Reading a Predicted Interface: A Binder for the Corynebacterium Glucose EIICBA Protein

The target is the glucose-specific EIICBA component of the PTS system from Corynebacterium, or one domain of it: MSSKVQAPLAGAVIPMSEVKDEVFASGMVGAGVAVVPEATGTHTVVAPLDGTLQQVLPHAFIVLHESGAGVLVHVGIDTVELEGKGFEVHKAKGEAVRAGEPVVTIDAAAVSAAGYDLTCPVVAMQGTLGEVTSATQVNAGDTLYEVSA

The binder is a small helical protein of 94 residues, and it begins as this sequence: QKKLSIKEIFFLAAMIAVIALRDLAGEDDPDYEDYLYDFAQQILEKIAEKRPELKEEIDKFKLTKSRVDIFALVFPDNEEEKEKAIEEYRELIQ

Predicted structure:
């Protein structure tokens, strides 16, 4: 059984191998794609699939699906260094979510002005990656790939 | 004994740091990421001490607070995986 993993925000789609951090680019965290949002305004980052929020931080969250599949959304690169500045968290660890529910909002203009890469890896950290979108641009809710446990 | 890649060694160091630190400090501590980074660095230093053939490669790979944070986020929080990580570490530094 596979689940659709939706884009958690709008932006350009790039392969994981093009993410500018070797930890993501090497695939050691898992397979997936990344979404690169515009460096202006604010973006609300939504849950990419149904499940339970195993972790929620300003810069990253993990959704565990009932199947056992797990998806990490990391908001920007190195953004843990901001210690939550430029982020607003809307959900708590352990909360149930449905795909499309807001989890965190990022002030993209402020974070980009501070010098941070806004690339958002969407990683299947538990499960096996199936079909991956051929789209090069997405809106929140568009299918990025399928994952099975 | 399987040979771990340098990336797997760094991931292991972060996992051991998470295990040790979660028993000693809360994740709510504002300095938690600094402690995690410092401890992961100490574990890598221990590995380089016990396995001098790995030292040059360990020194070349940049462990950052951001990378340790990522490894800690994705580490499976269950006893089987904790025991597995501890055993792999012990084998590495024997």
């Amino acid at each position: 059984m596979s689940s659709k993993v939706q884009a958690p925000l709008a932006g350009a789609v790039i392969p994981m191998s093009e993410v500018k951090d070797e930890v993501f680019a090497s695939g050691m965290v898992g397979a997936g794609v990344a979404v690169v949002p515009e460096a202006t305004g604010t973006h609300t980052v939504v849950a990419p699939l149904d499940g339970t929020l195993q972790q929620v931080l300003p810069h990253a969250f993990i959704v565990l699906h009932e199947s056992g599949a797990g998806v990490l959304v990391h908001v920007g690169i190195d953004t843990v260094e901001l210690e939550g500045k430029g982020f607003e968290v809307h959900k708590a660890k352990g909360e149930a979510v449905r795909a499309g529910e807001p989890v965190v909002t990022i002030d993209a203009a402020a974070v980009s002005a501070a010098g941070y890469d806004l690339t958002c890896p969407v990683v299947a950290m538990q499960g096996t990656l199936g079909e991956v979108t051929s789209a090069t641009q997405v809106n929140a809710g568009d299918t990025l790939y399928e994952v099975s446990a | 004994q399987k040979k771990l890649s340098i990336k797997e060694i760094f991931f292991l160091a972060a996992m051991i740091a998470v295990i040790a630190l979660r028993d000693l400090a809360g994740e709510d501590d504002p300095d938690y990421e600094d402690y995690l980074y410092d401890f992961a660095q100490q574990i890598l230093e221990k590995i380089a001490e016990k396995r001098p053939e790995l030292k040059e490669e360990i020194d070349k790979f940049k462990l950052t607070k951001s990378r340790v944070d990522i490894f800690a986020l994705v580490f499976p929080d269950n006893e089987e995986e904790k025991e597995k990580a501890i055993e792999e570490y012990r084998e590495l530094i024997q």

All the structures and binding outcomes discussed here come from a structure prediction model; no assay has measured any of them.

Where on the target does the binder sit? The site mixes helix, strand and loop. Target residues E22, V23, F24 and M28 form one side, with D21 and D78 supplying negative charge nearby. Q55, L57, H59, V80 and M125 extend the surface, and K93 adds a positive charge.

And what does the binder bring to it? Mostly helix 4. There S66 hydrogen-bonds to target D78, R67 forms a salt bridge with D21 and rests on V23, and D69 hydrogen-bonds to H59 while touching V80. I70 meets V23 and F24, F71 meets V23 and M28, L73 covers Q55 and L57, and V74 reaches M125. From helix 1, K7 pairs with E22 and lies against M28.

What if two of the helix 4 residues become acidic, R67E+F71D? The pair is predicted to be tolerated, with affinity about level, so the starting design remains the current lead. Yet the binder sits in a different pose, and neither E67 nor D71 has a steady target contact. R67 loses its bridge to D21, and F71 its contact with V23 and M28. An acid at 67 would probably be repelled by D21, which may be why the old arrangement is not kept. The contacts do not explain how the new pose holds its rank.

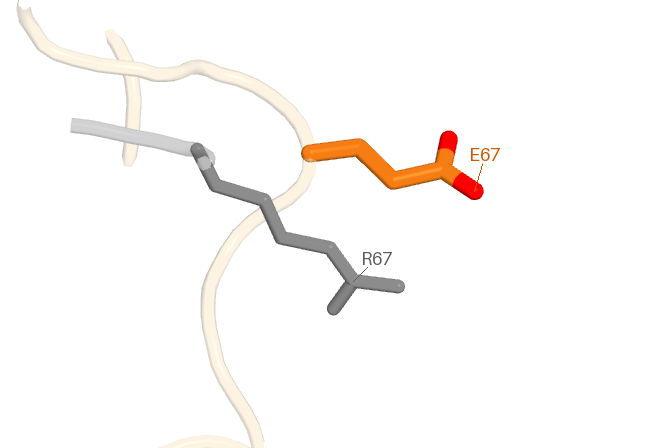
Close-up of R67E, with the old side chain gray and the new one orange; target residues are blue wherever they are drawn, but none is close enough here. The close-ups each come from a single predicted structure, whose polar contacts are dashed; the description keeps to bonds found in a majority of the models.

Does helix 1 need its lysine? Take K7M+E27D, the second replacement being in a loop. This trial is also expected to leave affinity about the same, and the current lead does not change. M7 loses the salt bridge to target E22 but touches E22, V23 and M28, and binder F11 now reaches M28 too. D27 gives up E27's slight contact with Q55 and K93. A plausible reading is that the greasy methionine repays the lost charge pairing by meeting V23 and M28.

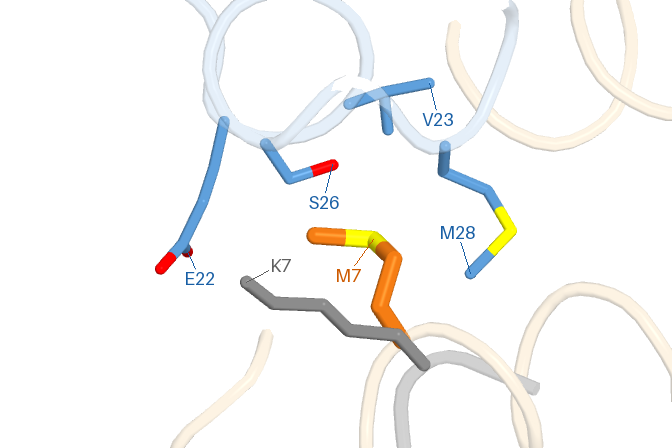
Close-up of K7M beside target residues E22, V23, S26 and M28.

How much can one added hydroxyl matter? Consider E27N+F71Y, a loop replacement joined to one on helix 4. The pair is predicted to be severely damaging, and it is set aside. The model finds no dependable placement for the binder, so the contacts of N27 and Y71 cannot be read. Before the change, F71 lay against V23 and M28, and E27 had only a light touch on Q55 and K93. Tyrosine's polar group may be unwelcome beside V23 and M28, though N27 could share the blame.

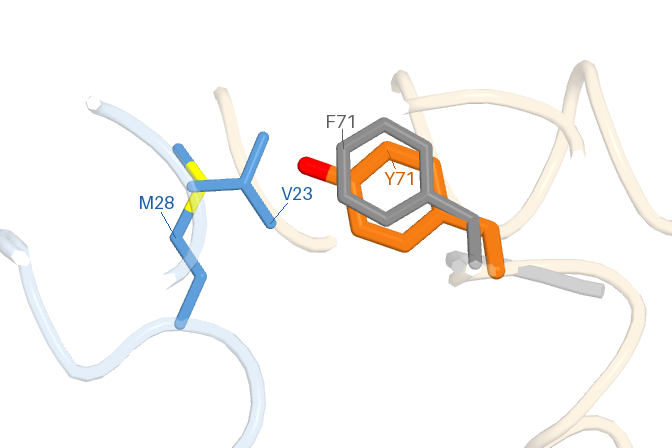
Close-up of F71Y beside target residues V23 and M28.

Can the helix 4 charge be moved along the helix, as in R67V+L73R? It is expected to reduce affinity greatly, and the current lead stands. The predicted complex loses its definition. V67 cannot form R67's salt bridge with D21, and R73 replaces a leucine that covered Q55 and L57. A charged side chain is probably a poor match for L57, but the trial cannot separate the two replacements.

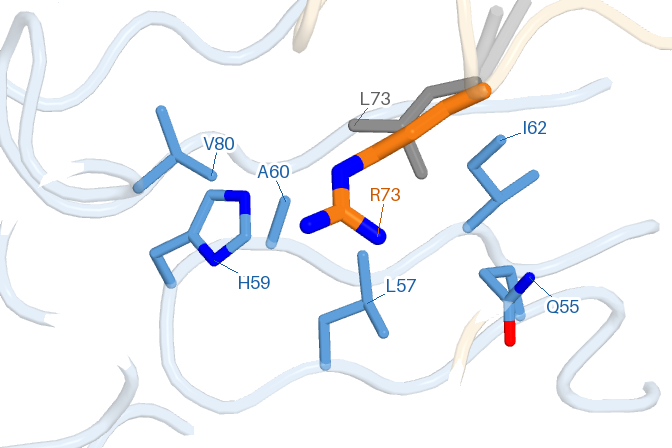
Close-up of L73R, laid onto the earlier pose, with target residues Q55, L57, H59, A60, I62 and V80.

What do K7H+S66R do, one on helix 1 and the other on helix 4? Together they are predicted to bind much more weakly, so neither is kept. K7 had paired with E22 and touched M28; S66 had hydrogen-bonded to D78. Neither contact can be traced with confidence now. Arginine has the charge to attract D78, so charge alone does not account for the loss; its size, where a small serine fitted, may be the trouble.

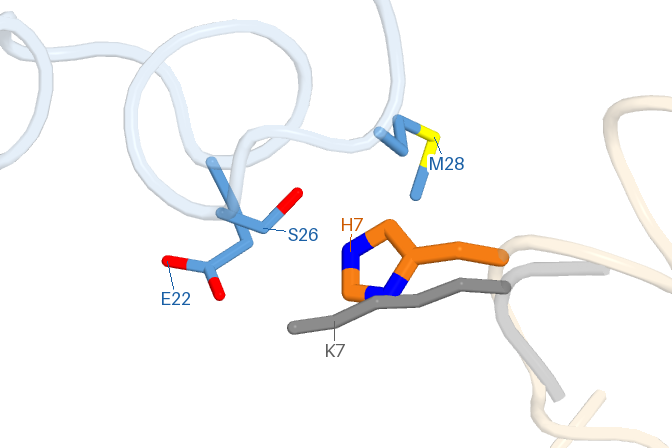
Close-up of K7H, laid onto the earlier pose, with target residues E22, S26 and M28.

Can residues away from the interface matter? Try Q42E+N78S, on helix 2 and in a loop. This pair is predicted to be advantageous, by a plain margin, and becomes the current lead. Neither position has a steady target contact before or after, so the contacts do not explain the gain. Any effect is presumably indirect, perhaps through the binder's own fold.

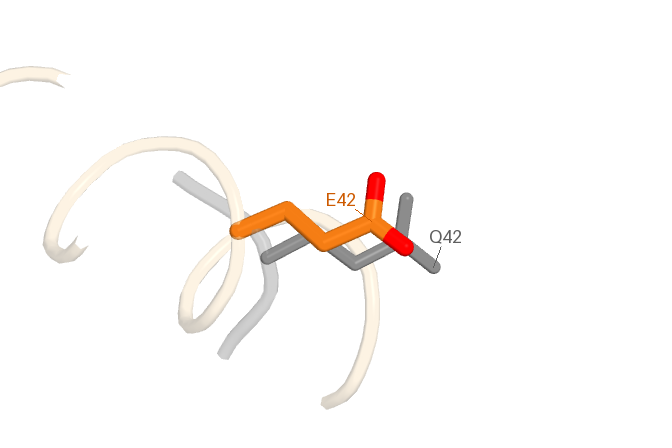
Close-up of Q42E, with no target residue near enough to be drawn.

Is it enough to keep the charge at 69 and the approximate size at 73? D69E+L73Q tests both on helix 4. It is predicted to be heavily damaging, and the current lead is unchanged. D69 had hydrogen-bonded to target H59 and touched V80, while L73 covered Q55 and L57; with the pair in place, no reliable interface is left to read. Glutamate keeps the charge but is longer, and glutamine is polar where L57 offers a greasy surface. Either could contribute.

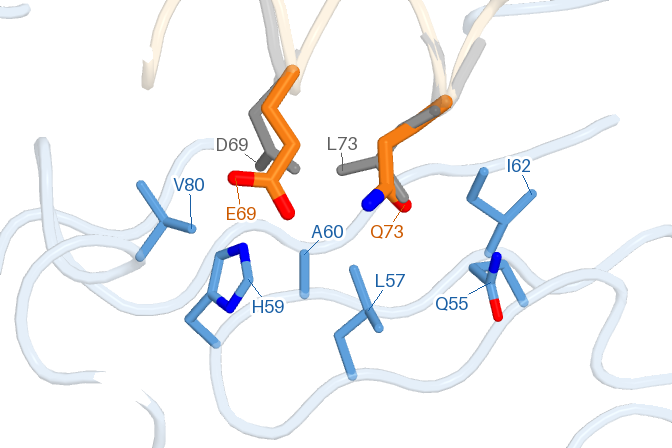
Close-up of L73Q and D69E with target residues Q55, L57, H59, A60, I62 and V80.

What about a greasy residue on helix 1 and a polar one on helix 4, K7V+F71N? The combination is expected to cut affinity sharply and is dropped. In the current lead, K7 touches only M28, without the earlier bridge to E22, and F71 covers V23 and M28. The modelled binding mode becomes uncertain. Asparagine is smaller and more polar than phenylalanine, a likely handicap beside those two residues, but V7 is not cleared.

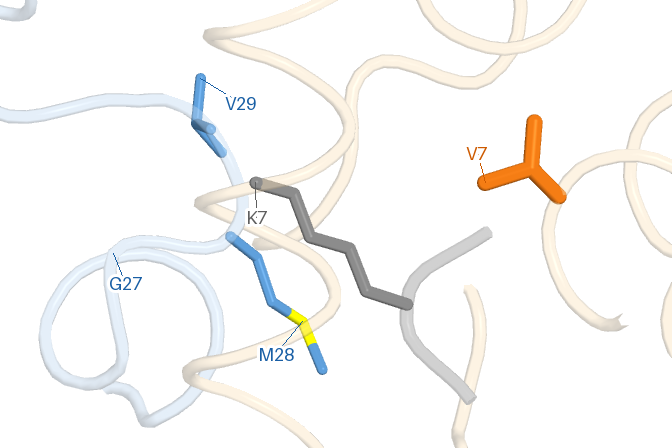
Close-up of K7V, laid onto the earlier pose, with target residues G27, M28 and V29.

Suppose the charge on helix 1 is reversed while helix 4 loses its own: K7E+R67I. The result is predicted to bind far more weakly, and the current lead carries on. K7's contact with M28 and R67's bridge to D21 both belong to an arrangement the model can no longer place firmly. Isoleucine could suit V23 but cannot answer D21's charge, which may be part of the cost.

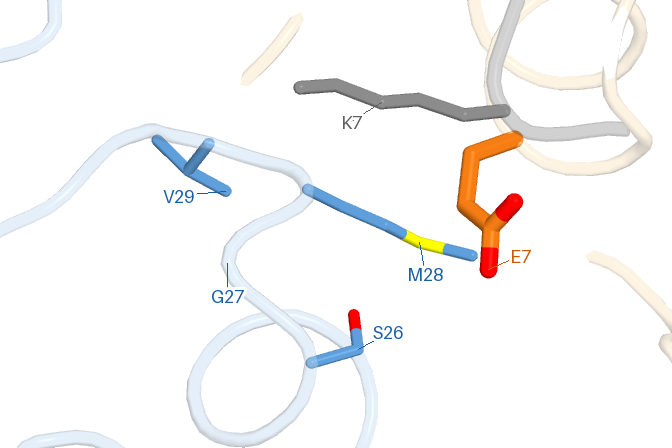
Close-up of K7E, laid onto the earlier pose, with target residues S26, G27, M28 and V29.

Can proline replace the helix 1 lysine while an aromatic ring replaces the helix 4 serine, K7P+S66Y? This is predicted to be very damaging, and neither replacement is retained. K7 had touched M28, and S66 had hydrogen-bonded to D78; the model offers no trustworthy successor to either contact. Proline commonly disrupts helices, so P7 is a reasonable suspect, with the bulk of Y66 another.

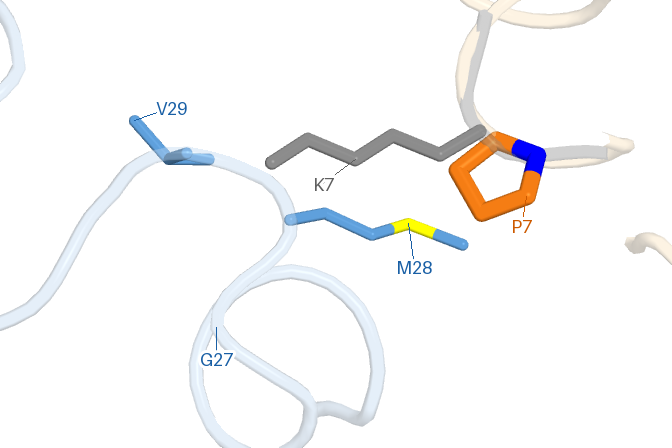
Close-up of K7P, laid onto the earlier pose, with target residues G27, M28 and V29.

If position 73 faces a greasy patch, would a larger greasy residue serve? The trial is E33P+L73F, on helices 2 and 4. Affinity is expected to fall steeply, so the current lead remains. L73 had covered Q55 and L57, and E33 had only grazed V80. No firm binding pose emerges. Phenylalanine may be too bulky for leucine's place, but proline within helix 2 is just as plausible a cause.

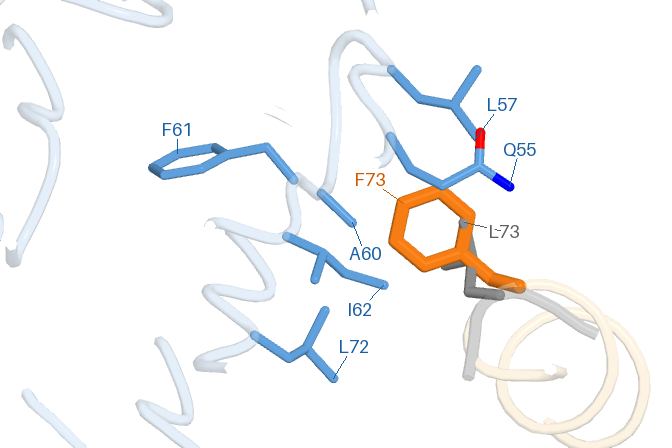
Close-up of L73F with target residues Q55, L57, A60, F61, I62 and L72.

What follows from trimming two side chains, F61S on helix 3 and D69A on helix 4? F61S+D69A is predicted to weaken binding greatly and is not adopted. F61 had made a marginal contact with V23, while D69 had hydrogen-bonded to H59 and touched V80. The complex is no longer predicted with confidence. Alanine cannot supply aspartate's side-chain charge or polarity, which may matter near H59, though the loss of F61 is mixed in.

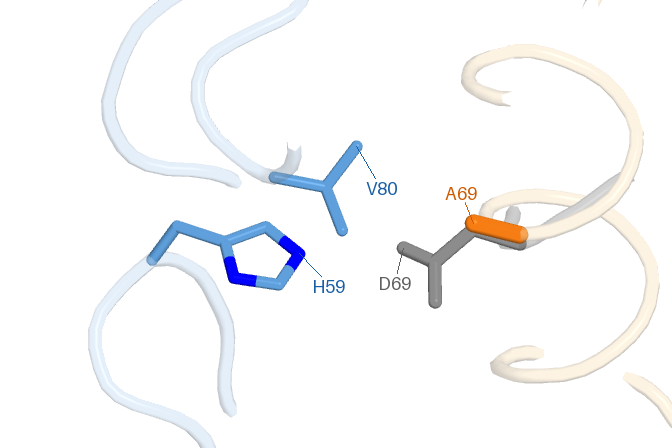
Close-up of D69A with target residues H59 and V80.

Could a positive charge sit at 70 instead of 67, as in R67Y+I70K? The model expects a large loss of affinity, and the current lead holds. R67 had bridged to D21 and rested on V23; I70 had met V23 and F24. Neither set of contacts survives in a dependable form. Lysine's charge is probably a poor exchange for isoleucine against V23 and F24, but Y67 changes at the same time.

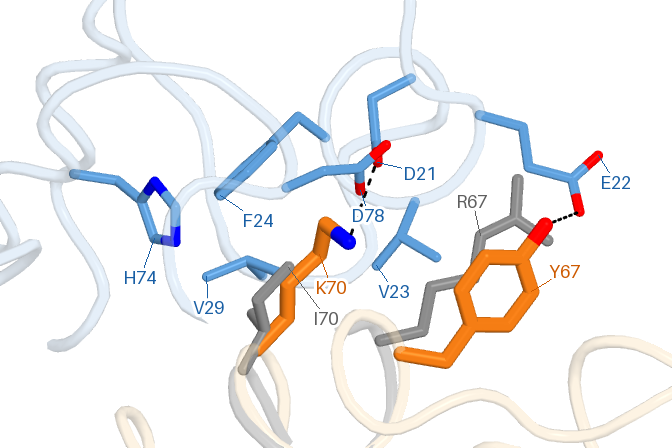
Close-up of I70K and R67Y with target residues D21, E22, V23, F24, V29, H74 and D78.

What if two phenylalanines both gain a hydroxyl, F11Y+F71Y? This trial too is predicted to be severely damaging, and both tyrosines are left behind. F11 had no steady target contact in the current lead, whereas F71 lay against V23 and M28. The model cannot settle the new interface. The added polarity of Y71 remains a fair suspicion, especially as F71Y also appeared in an earlier damaging pair, but it has not been tested alone.

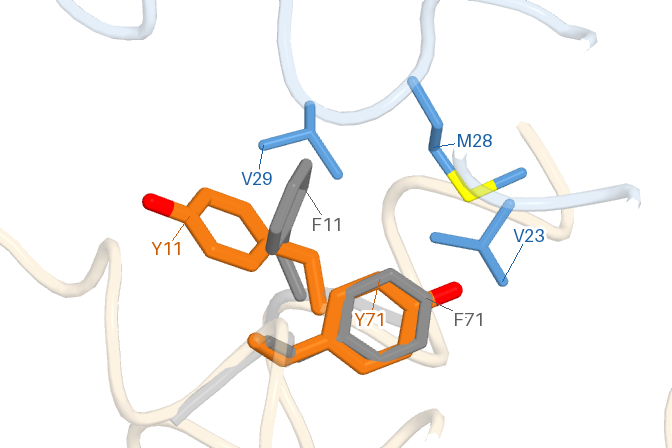
Close-up of F71Y and F11Y with target residues V23, M28 and V29.

Does phenylalanine at 73 fare differently beside a leucine at 67? R67L+L73F is expected to reduce affinity by a large amount, leaving the current lead in place. R67's bridge to D21 and L73's cover over Q55 and L57 give way to an unresolved arrangement. L67 has no charge for D21, and F73 again brings extra bulk; the trial does not say which weighs more.

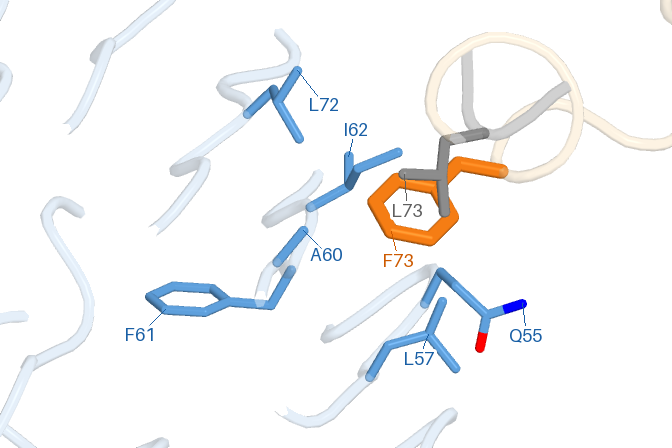
Close-up of L73F with target residues Q55, L57, A60, F61, I62 and L72.

What if helix 1 gains leucine while helix 4 exchanges its charge for a neutral polar group, K7L+R67Q? The pair is predicted to bind more tightly, by a plain margin, and becomes the current lead. K7 had touched M28 alone; L7 meets E22, V23 and M28. Q67 gives up the bridge to D21 but keeps its contact with V23. Leucine's greasy side chain likely suits V23 and M28, though the gain belongs to the pair.

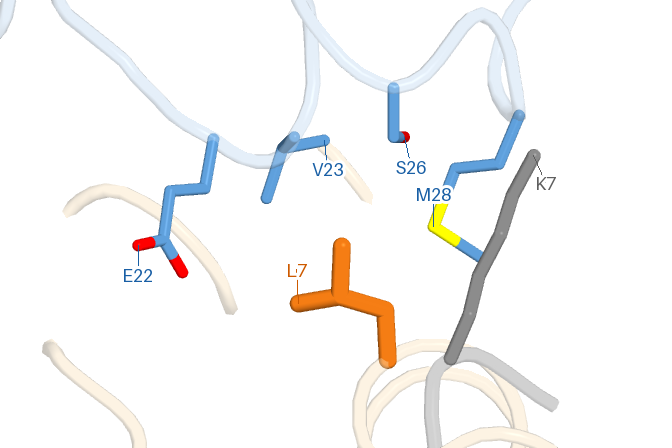
Close-up of K7L beside target residues E22, V23, S26 and M28.

And what of E33L+D77N, on helix 2 and in a loop? It is predicted to be strongly advantageous, and it replaces the current lead. The contacts scarcely change: L33, like E33, only brushes V80, and position 77 has no steady target contact either way. Leucine may be more at home near V80 than glutamate, but so slight a touch does not explain so large a gain.

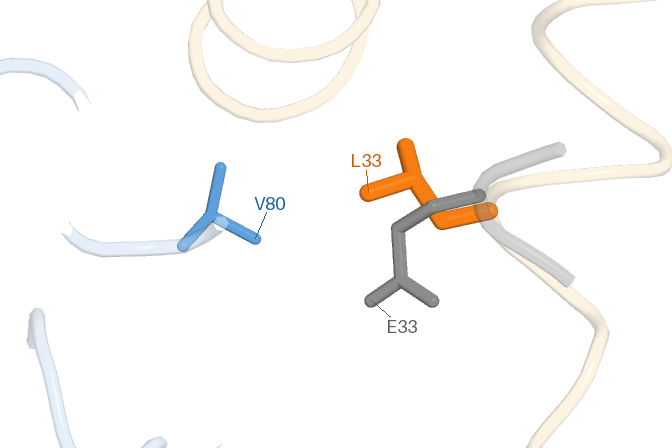
Close-up of E33L beside target residue V80.

This last lead is the best design overall, predicted to bind far more tightly than the starting one. It carries K7L, E33L, Q42E, R67Q, D77N and N78S: QKKLSILEIFFLAAMIAVIALRDLAGEDDPDYLDYLYDFAQEILEKIAEKRPELKEEIDKFKLTKSQVDIFALVFPNSEEEKEKAIEEYRELIQ

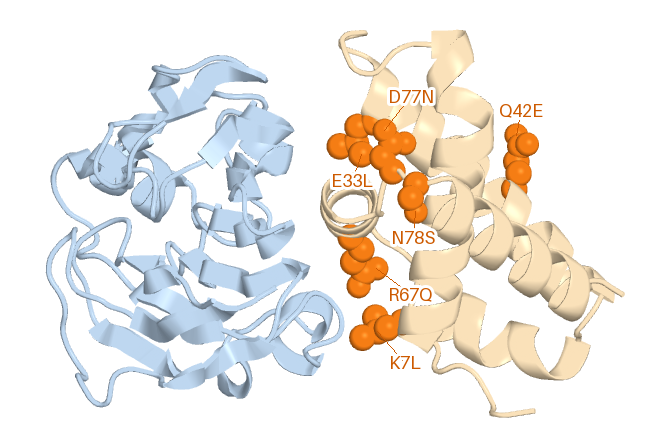
The whole final complex, with the target pale blue, the binder pale orange, and the side chains that differ from the start shown as orange spheres.

So what does this target want from a binder? The predictions favor a greasy surface on helix 4 facing V23, F24, M28, L57 and M125. I70, F71, L73 and V74 provide it, and L7 on helix 1 adds to it, with F11 also touching M28. At 73, arginine, glutamine and phenylalanine all appear only in damaging pairs, so leucine is the safer choice. At 71, phenylalanine is favored; tyrosine and asparagine fall in damaging pairs, and aspartate is tolerated only in a shifted pose.

Polar contacts matter around that surface. Keeping S66 near D78 and D69 near H59 is favored, since every replacement tried at either position sits in a damaging pair. At 67, glutamine works in the best design without the bridge to D21, while valine, isoleucine, leucine and tyrosine all accompany losses. At 7, leucine or methionine looks more promising than histidine, valine, glutamate or proline. E27, which forms a salt bridge with K93 in the final model, is worth keeping.

What should be avoided, then? Chiefly, charge or added polarity against the greasy patch, and bulk where leucine or serine already fits. These remain cautious lessons, because every trial joins two replacements and none isolates one. The gains that come with positions 33, 42, 77 and 78 add a further caution: direct contacts do not account for everything the model favors.